Designing a minibinder for a Nitrosocosmicus Mov34/MPN/PAD-1 family protein

The target is a Mov34/MPN/PAD-1 family protein from Nitrosocosmicus, or possibly one domain of it. Its site spans helices, strands and loops, mixing nonpolar side chains with polar and charged ones.

Target sequence: MGNGISILVSRGQISILDEFVRDNQPLEACAILLGKRESNAFVIKEIVPAQNRDSSIVRFTIDDDMLFEIYKLADKKNLSVVGIFHSHPSEPYPSSTDKSYMKVNPVPWIIKSTTTDEMRCFISSDQVNDNESQIEEIEIKIRD

Starting binder, 68 residues: MSITAEEFMEIVEEIFESTDSEAERFRLVKELVRKYDDPDVVEAAIQALRSEGKDEPDNILAFALGLF

Folding the sequences together gives this model.
């Protein structure tokens, strides 16, 4: 039941992500989302586009210096990483690789399909009674 | 160079306690990952992340391990 947590984005932020996806095609786009955690929401404040060093539609690598600069920005603005954004040429759903990474990276993942133009958000849930993480969809709420 | 998963994670925790800066945490954790560039250590760190619940900022270690 996904009634507890959501991710909050503005129309301006969605436009930034849409433009980034278009500018990166046919390559997979990836962005790091900085913001704040509230009691029942992840609130996005900054979108930091990441450059894919592999020039590949199926693999993504972010340079260490870029990650360091992202964390410096987070420190400067008193923000945290609250999400990861990916685009996919197929369904707006995590790949098997994404799922394995989500299980150890407990922030929301926003996935946009470049085919259907749909955007969905997922997290790894550890509320399963058998101690196994599950991938759960959460609501994307538009807030200006 | 050889380290157990428990020793590796202990150093990660010491790094987090040494500073409130996320950038400094990332830099130090990345240096640690590079120092112990051993598949067995990397796998043990991944298993530690999966078994721990959510009591530390896991995104820094995950990003240092390339899991994004």
């Amino acid at each position: 039941m996904g009634n507890g947590i959501s991710i909050l984005v503005s129309r301006g932020q969605i436009s930034i992500l849409d433009e980034f996806v278009r500018d990166n095609q046919p390559l997979e786009a990836c962005a790091i989302l900085l913001g704040k955690r509230e009691s029942n929401a992840f609130v996005i404040k900054e979108i930091v586009p990441a450059q894919n060093r592999d020039s590949s539609i199926v693999r993504f690598t972010i340079d260490d210096d870029m990650l360091f600069e992202i964390y410096k920005l987070a420190d400067k603005k008193n923000l945290s990483v609250v999400g990861i954004f990916h685009s996919h040429p197929s369904e707006p759903y995590p790949s098997s690789t994404d799922k394995s990474y989500m299980k150890v990276n407990p922030v929301p993942w926003i996935i946009k399909s470049t085919t259907t133009d749909e955007m969905r958000c997922f997290i790894s849930s550890d509320q399963v009674n058998d101690n196994e993480s599950q991938i759960e969809e959460i609501e994307i709420k538009i807030r200006d | 160079m050889s380290i157990t998963a428990e020793e590796f994670m202990e150093i990660v925790e010491e790094i987090f306690e040494s500073t409130d800066s996320e950038a400094e945490r990332f830099r130090l954790v990345k240096e640690l990952v590079r120092k112990y560039d051993d598949p067995d250590v990397v796998e043990a760190a991944i298993q530690a992340l999966r078994s721990e619940g959510k009591d530390e900022p896991d995104n820094i270690l995950a990003f240092a391990l390339g899991l994004f």

All structures and binding changes here are computed by a model, and none is measured. Each variant is made from, and compared with, the best design so far.

1. What follows from changing the binder's F to Y at position 26, R to L at 34, A to Q at 62 and L to Y at 67? Predicted binding is much weaker. Beforehand, binder F26 rests against target L67, F68 and Y71, binder A62 and L67 both meet target N105, and R34 has no lasting contact. The variant cannot be placed reliably, so contacts cannot identify the cause.

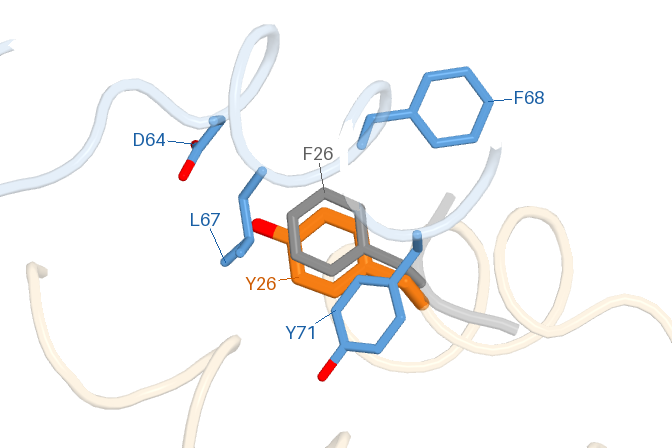
F to Y at position 26, with the old side chain gray, the new one orange, and target D64, L67, F68 and Y71 blue. The close-ups each come from a single predicted structure, whose polar contacts are dashed; some don't hold up in repeat predictions, and the text doesn't count them.

2. What does E to Q at position 22, in helix 2, do? Predicted affinity increases, and the mutation is kept. The original glutamate lies against target Y71, close to the like charge of target D75. Glutamine retains the packing and adds hydrogen bonds to D75 and the backbone of target L79. A neutral amide probably helps by replacing repulsion with hydrogen bonding.

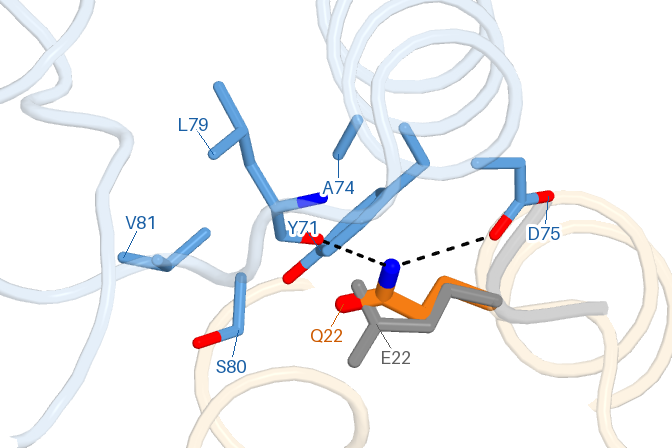
E to Q at position 22, beside target Y71, D75 and L79.

3. How does the design fare with N to H at position 59, I to M at 60 and F to M at 63, all in helix 4? Predicted binding is stronger, and all three carry forward. Binder H59 trades a hydrogen bond to target Y71 for one to N105, and also reaches V107. Binder M60 stays against Y71, while M63 retains only target I84 from the phenylalanine's broad contacts. The histidine's new interactions may help, but no mutation is isolated.

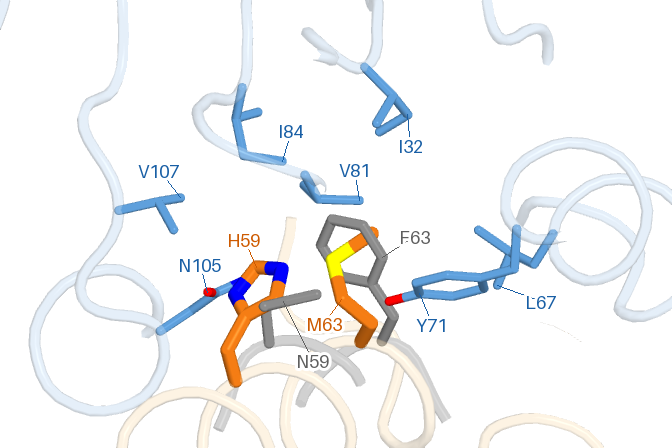
F to M at position 63 and N to H at 59, with target Y71, V81, I84, N105 and V107.

4. What happens with E to S at position 52, in helix 3? Predicted affinity decreases. Neither side chain has a lasting contact with the target, and binder H59 even gains one with target P106, so the contacts leave this result unexplained.

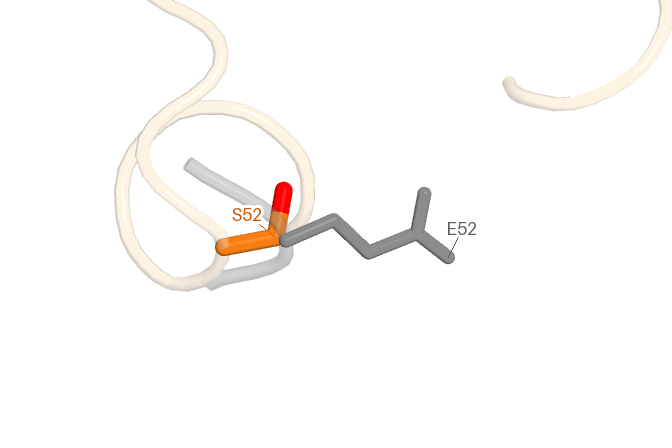
E to S at position 52, with no target residue near enough to draw.

5. What comes of F to Q at position 26, R to Y at 27, K to V at 30 and M to S at 63? The set is predicted to weaken binding greatly, and no dependable complex emerges. Valine cannot form binder K30's salt bridge with target D64, and polar residues replace F26 and M63, which face nonpolar surface. Binder R27, which lies on target F68, also goes. Any of these changes could contribute.

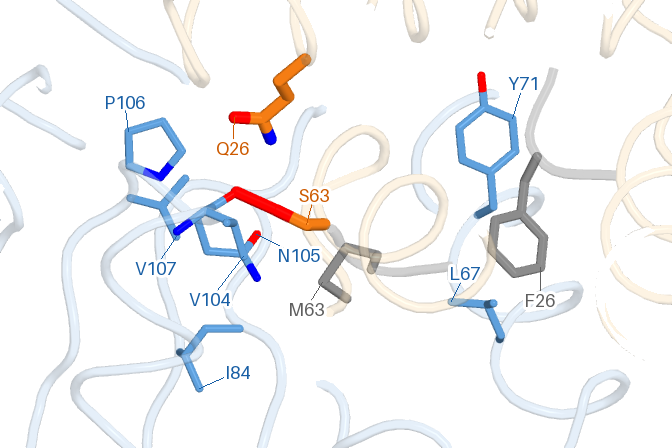
M to S at position 63 and F to Q at 26, with target L67, Y71 and I84.

6. How about A to F at position 23, H to F at 59, M to L at 63 and L to H at 67? Predicted affinity decreases sharply. Binder F23 lacks the alanine's contact with target Y71, and neighboring Q22 loses its side-chain hydrogen bond to target D75, suggesting crowding. Binder F59 gives up the hydrogen bond to target N105, L63 shifts from target I84 to Y71, and H67 keeps the leucine's partners.

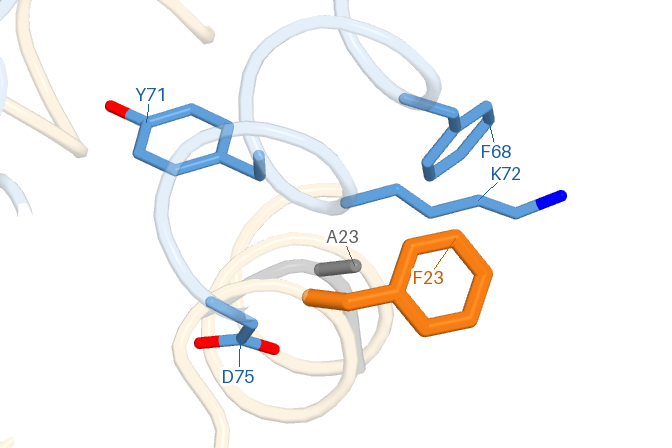
A to F at position 23, near target F68, Y71, K72 and D75.

7. What is the effect of R to L at position 27, G to K at 66 and F to M at 68? Predicted binding is weaker. Binder L27 still meets target F68, but the binder's terminal loop rearranges. Its K66 reaches target F60 and Y101, its L67 leaves target Y101 and V104, and its M68 holds none of the phenylalanine's contacts with target I62, L67 and I84. Losing that nonpolar anchor is a plausible cost.

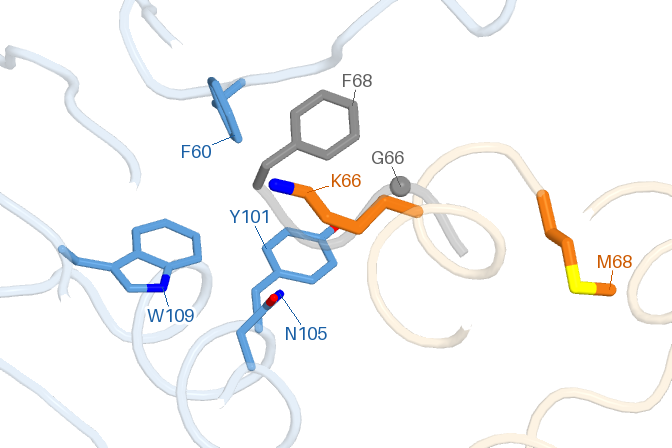
F to M at position 68 and G to K at 66, with the old binder overlaid on the new pose near target F60, Y101, N105 and W109.

8. What results from Q to Y at position 22, I to M at 46 and R to Y at 50? There is a large decrease in predicted affinity. Binder Y22 lacks the amide's hydrogen bonds to target D75 and L79, and Y50 merely rests against target K103 and V104, whose backbone the arginine hydrogen-bonds. Binder M46 stays on V104. Aromatic packing seems a poor substitute for these polar links.

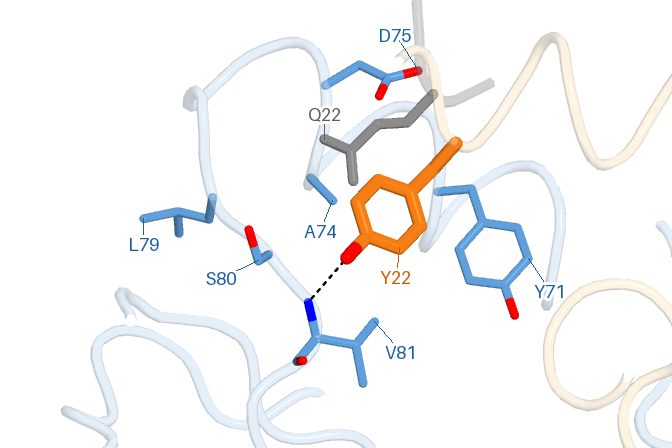
Q to Y at position 22, beside target Y71, D75, L79 and S80.

9. What if the binder takes D to I at position 20, F to L at 26, K to R at 30 and F to G at 68? Predicted binding is far weaker, and the binder's placement becomes uncertain. Glycine leaves no side chain for target I62, L67 and I84, while leucine offers less surface than binder F26. Reduced nonpolar packing may be responsible, though the other mutations cannot be excluded.

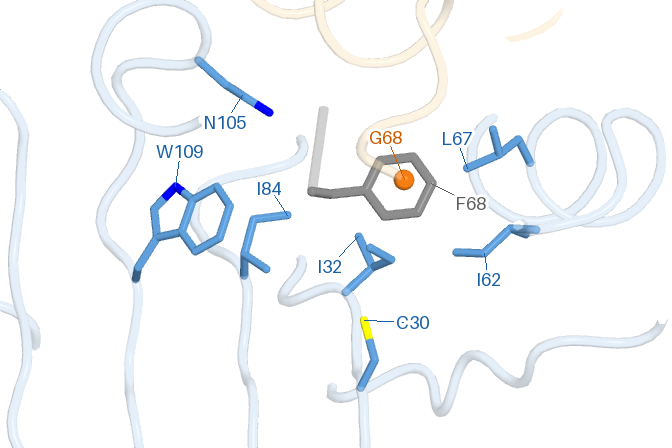
F to G at position 68, with the variant overlaid on the earlier pose near target I32, I62, L67 and I84.

10. What does F to V at position 68 do alone? Predicted affinity is about the same, and the mutation is not adopted. Valine loses target L67 but still touches target I62 and I84, so a smaller nonpolar side chain appears sufficient.

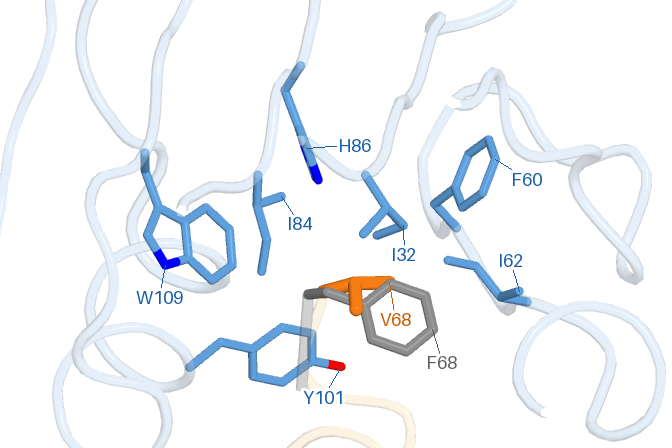
F to V at position 68, among target F60, I62, I84 and W109.

11. How do S to K at position 51, D to L at 58, L to K at 67 and F to V at 68 work together? They are predicted to strengthen binding, giving a new best design so far. Binder L58 settles against target P106, which the aspartate only grazes. Binder D55 and H59 also reach that proline, and H59 adds a hydrogen bond to target Y71. Binder K67 preserves the leucine's contacts, V68 meets target I62 and I84, and K51 has no stable partner. Covering the nonpolar proline ring is a plausible benefit, though not one tested alone.

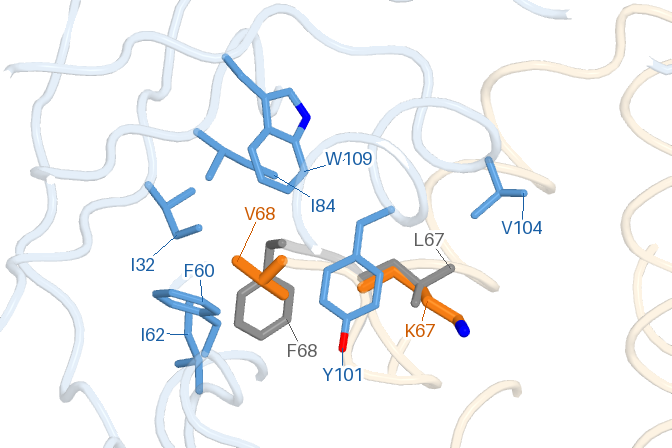
F to V at position 68 and L to K at 67, with target I62, I84, Y101 and V104.

12. What follows from F to V at position 26, D to R at 55 and A to V at 62? Predicted binding becomes much weaker. The shorter V26 no longer reaches target F68, and binder R55 moves from target P106 to Q127. Binder V62 keeps the alanine's partners, but L58 also leaves P106. Poorer packing in both regions may explain the result.

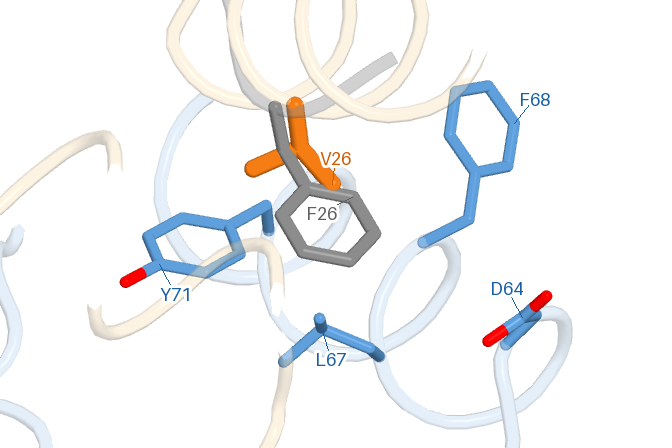
F to V at position 26, facing target D64, L67, F68 and Y71.

13. What about V to N at position 33, E to D at 43 and D to E at 55? Predicted binding is essentially unchanged, so the best design so far stands. Binder positions 33 and 43 make no lasting contact before or after. Binder E55 only brushes target P106, suggesting that the aspartate's packing there is dispensable.

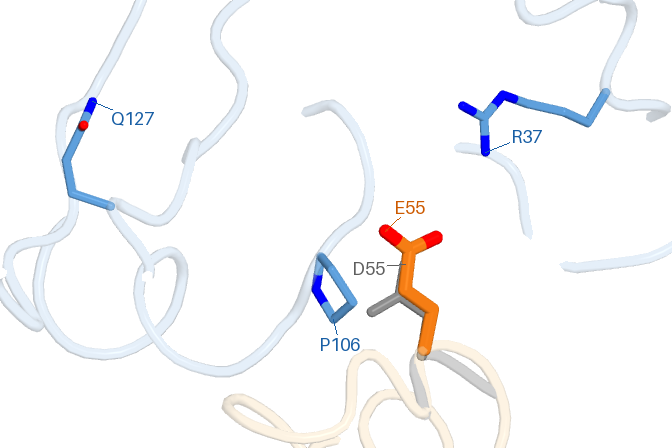
D to E at position 55, near target R37, P106 and Q127.

14. What happens with F to L at position 26, R to E at 27, D to E at 55 and A to M at 62? Predicted affinity decreases steeply. The first three keep their target partners, but binder M62 swaps target N105 for Y101. Binder K67 loses target V104 and its backbone hydrogen bond to N105, and H59 loses its bond to target Y71. The bulkier methionine may displace its neighbors, and leucine may fill the phenylalanine's place less well.

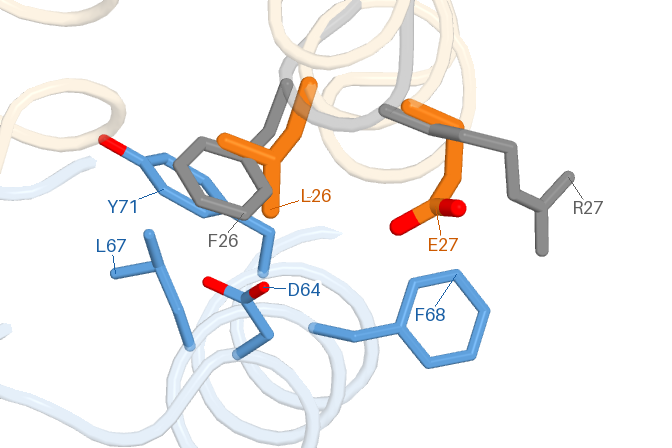
F to L at position 26 and R to E at 27, facing target D64, L67, F68 and Y71.

15. What does V to I at position 68 change? Predicted affinity stays roughly level, and valine remains. Isoleucine adds target L67 to the contacts with I62 and I84, but the extra reach brings no evident benefit.

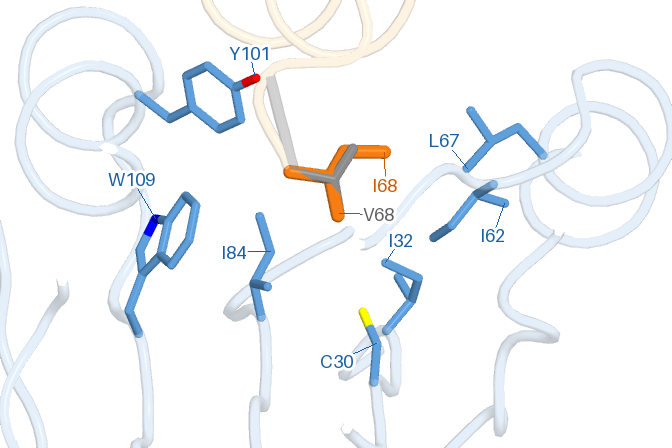
V to I at position 68, among target I62, L67 and I84.

16. What comes of D to E at position 20, A to G at 23, R to Y at 50 and A to M at 62? Together they are predicted to weaken binding. Binder G23 keeps its backbone hydrogen bond to target D75 but loses the alanine's packing against target F68, Y71 and K72. Binder M62 again leaves target N105, Y50 hydrogen-bonds target D126 instead of S133, and position 20 remains peripheral. The lost packing at 23 and 62 may both matter.

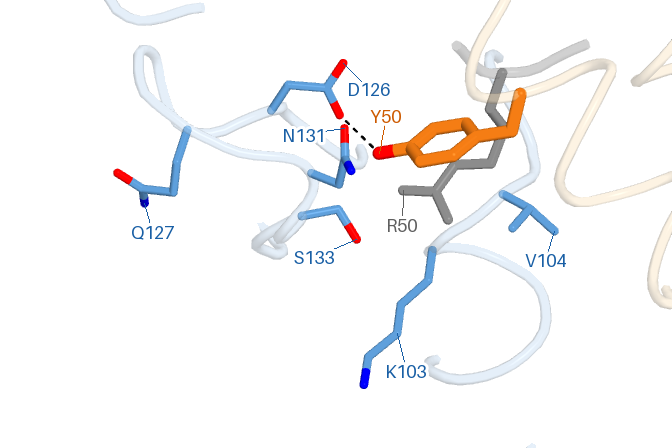
R to Y at position 50, near target V104, D126 and S133.

The overall best is variant 11, which also carries the mutations of variants 2 and 3. Its predicted binding is much stronger than the starting design's, and its interface is modelled with confidence.

Final sequence: MSITAEEFMEIVEEIFESTDSQAERFRLVKELVRKYDDPDVVEAAIQALRKEGKDEPLHMLAMALGKV

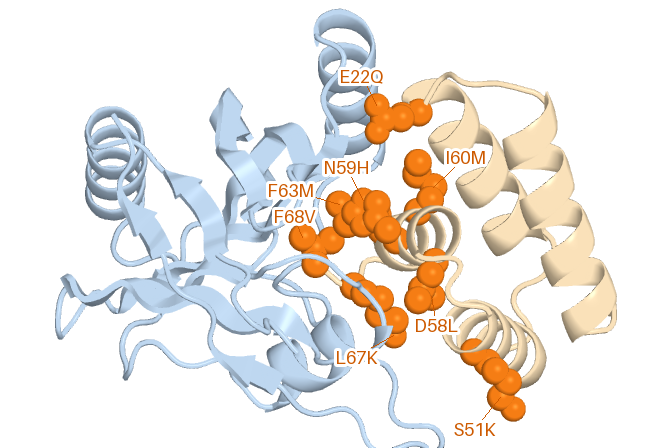
The final complex, with the target pale blue, the binder pale orange and the side chains that differ from the start as orange spheres.

On binder helix 2, the predictions favor a neutral hydrogen-bonding amide at position 22 beside target D75, the only gain traced to a single mutation. They also favor alanine at 23 and phenylalanine at 26 against target F68 and Y71, with lysine at 30 pairing with target D64.

On helix 4, they favor a nonpolar side chain at 58 over target P106, histidine at 59 hydrogen-bonding target Y71 and N105, methionine at 60 against Y71, and a small residue at 62. Binder position 67 accepts leucine or lysine along target Y101 and V104, and position 68 accepts phenylalanine, valine or isoleucine against target I62 and I84.

The predictions disfavor a negative charge at binder position 22. They also argue against replacing binder F26 or A23, enlarging A62, placing tyrosine at 22 or 50, or removing the side chain at 68, although each of these cautions rests on variants with several mutations.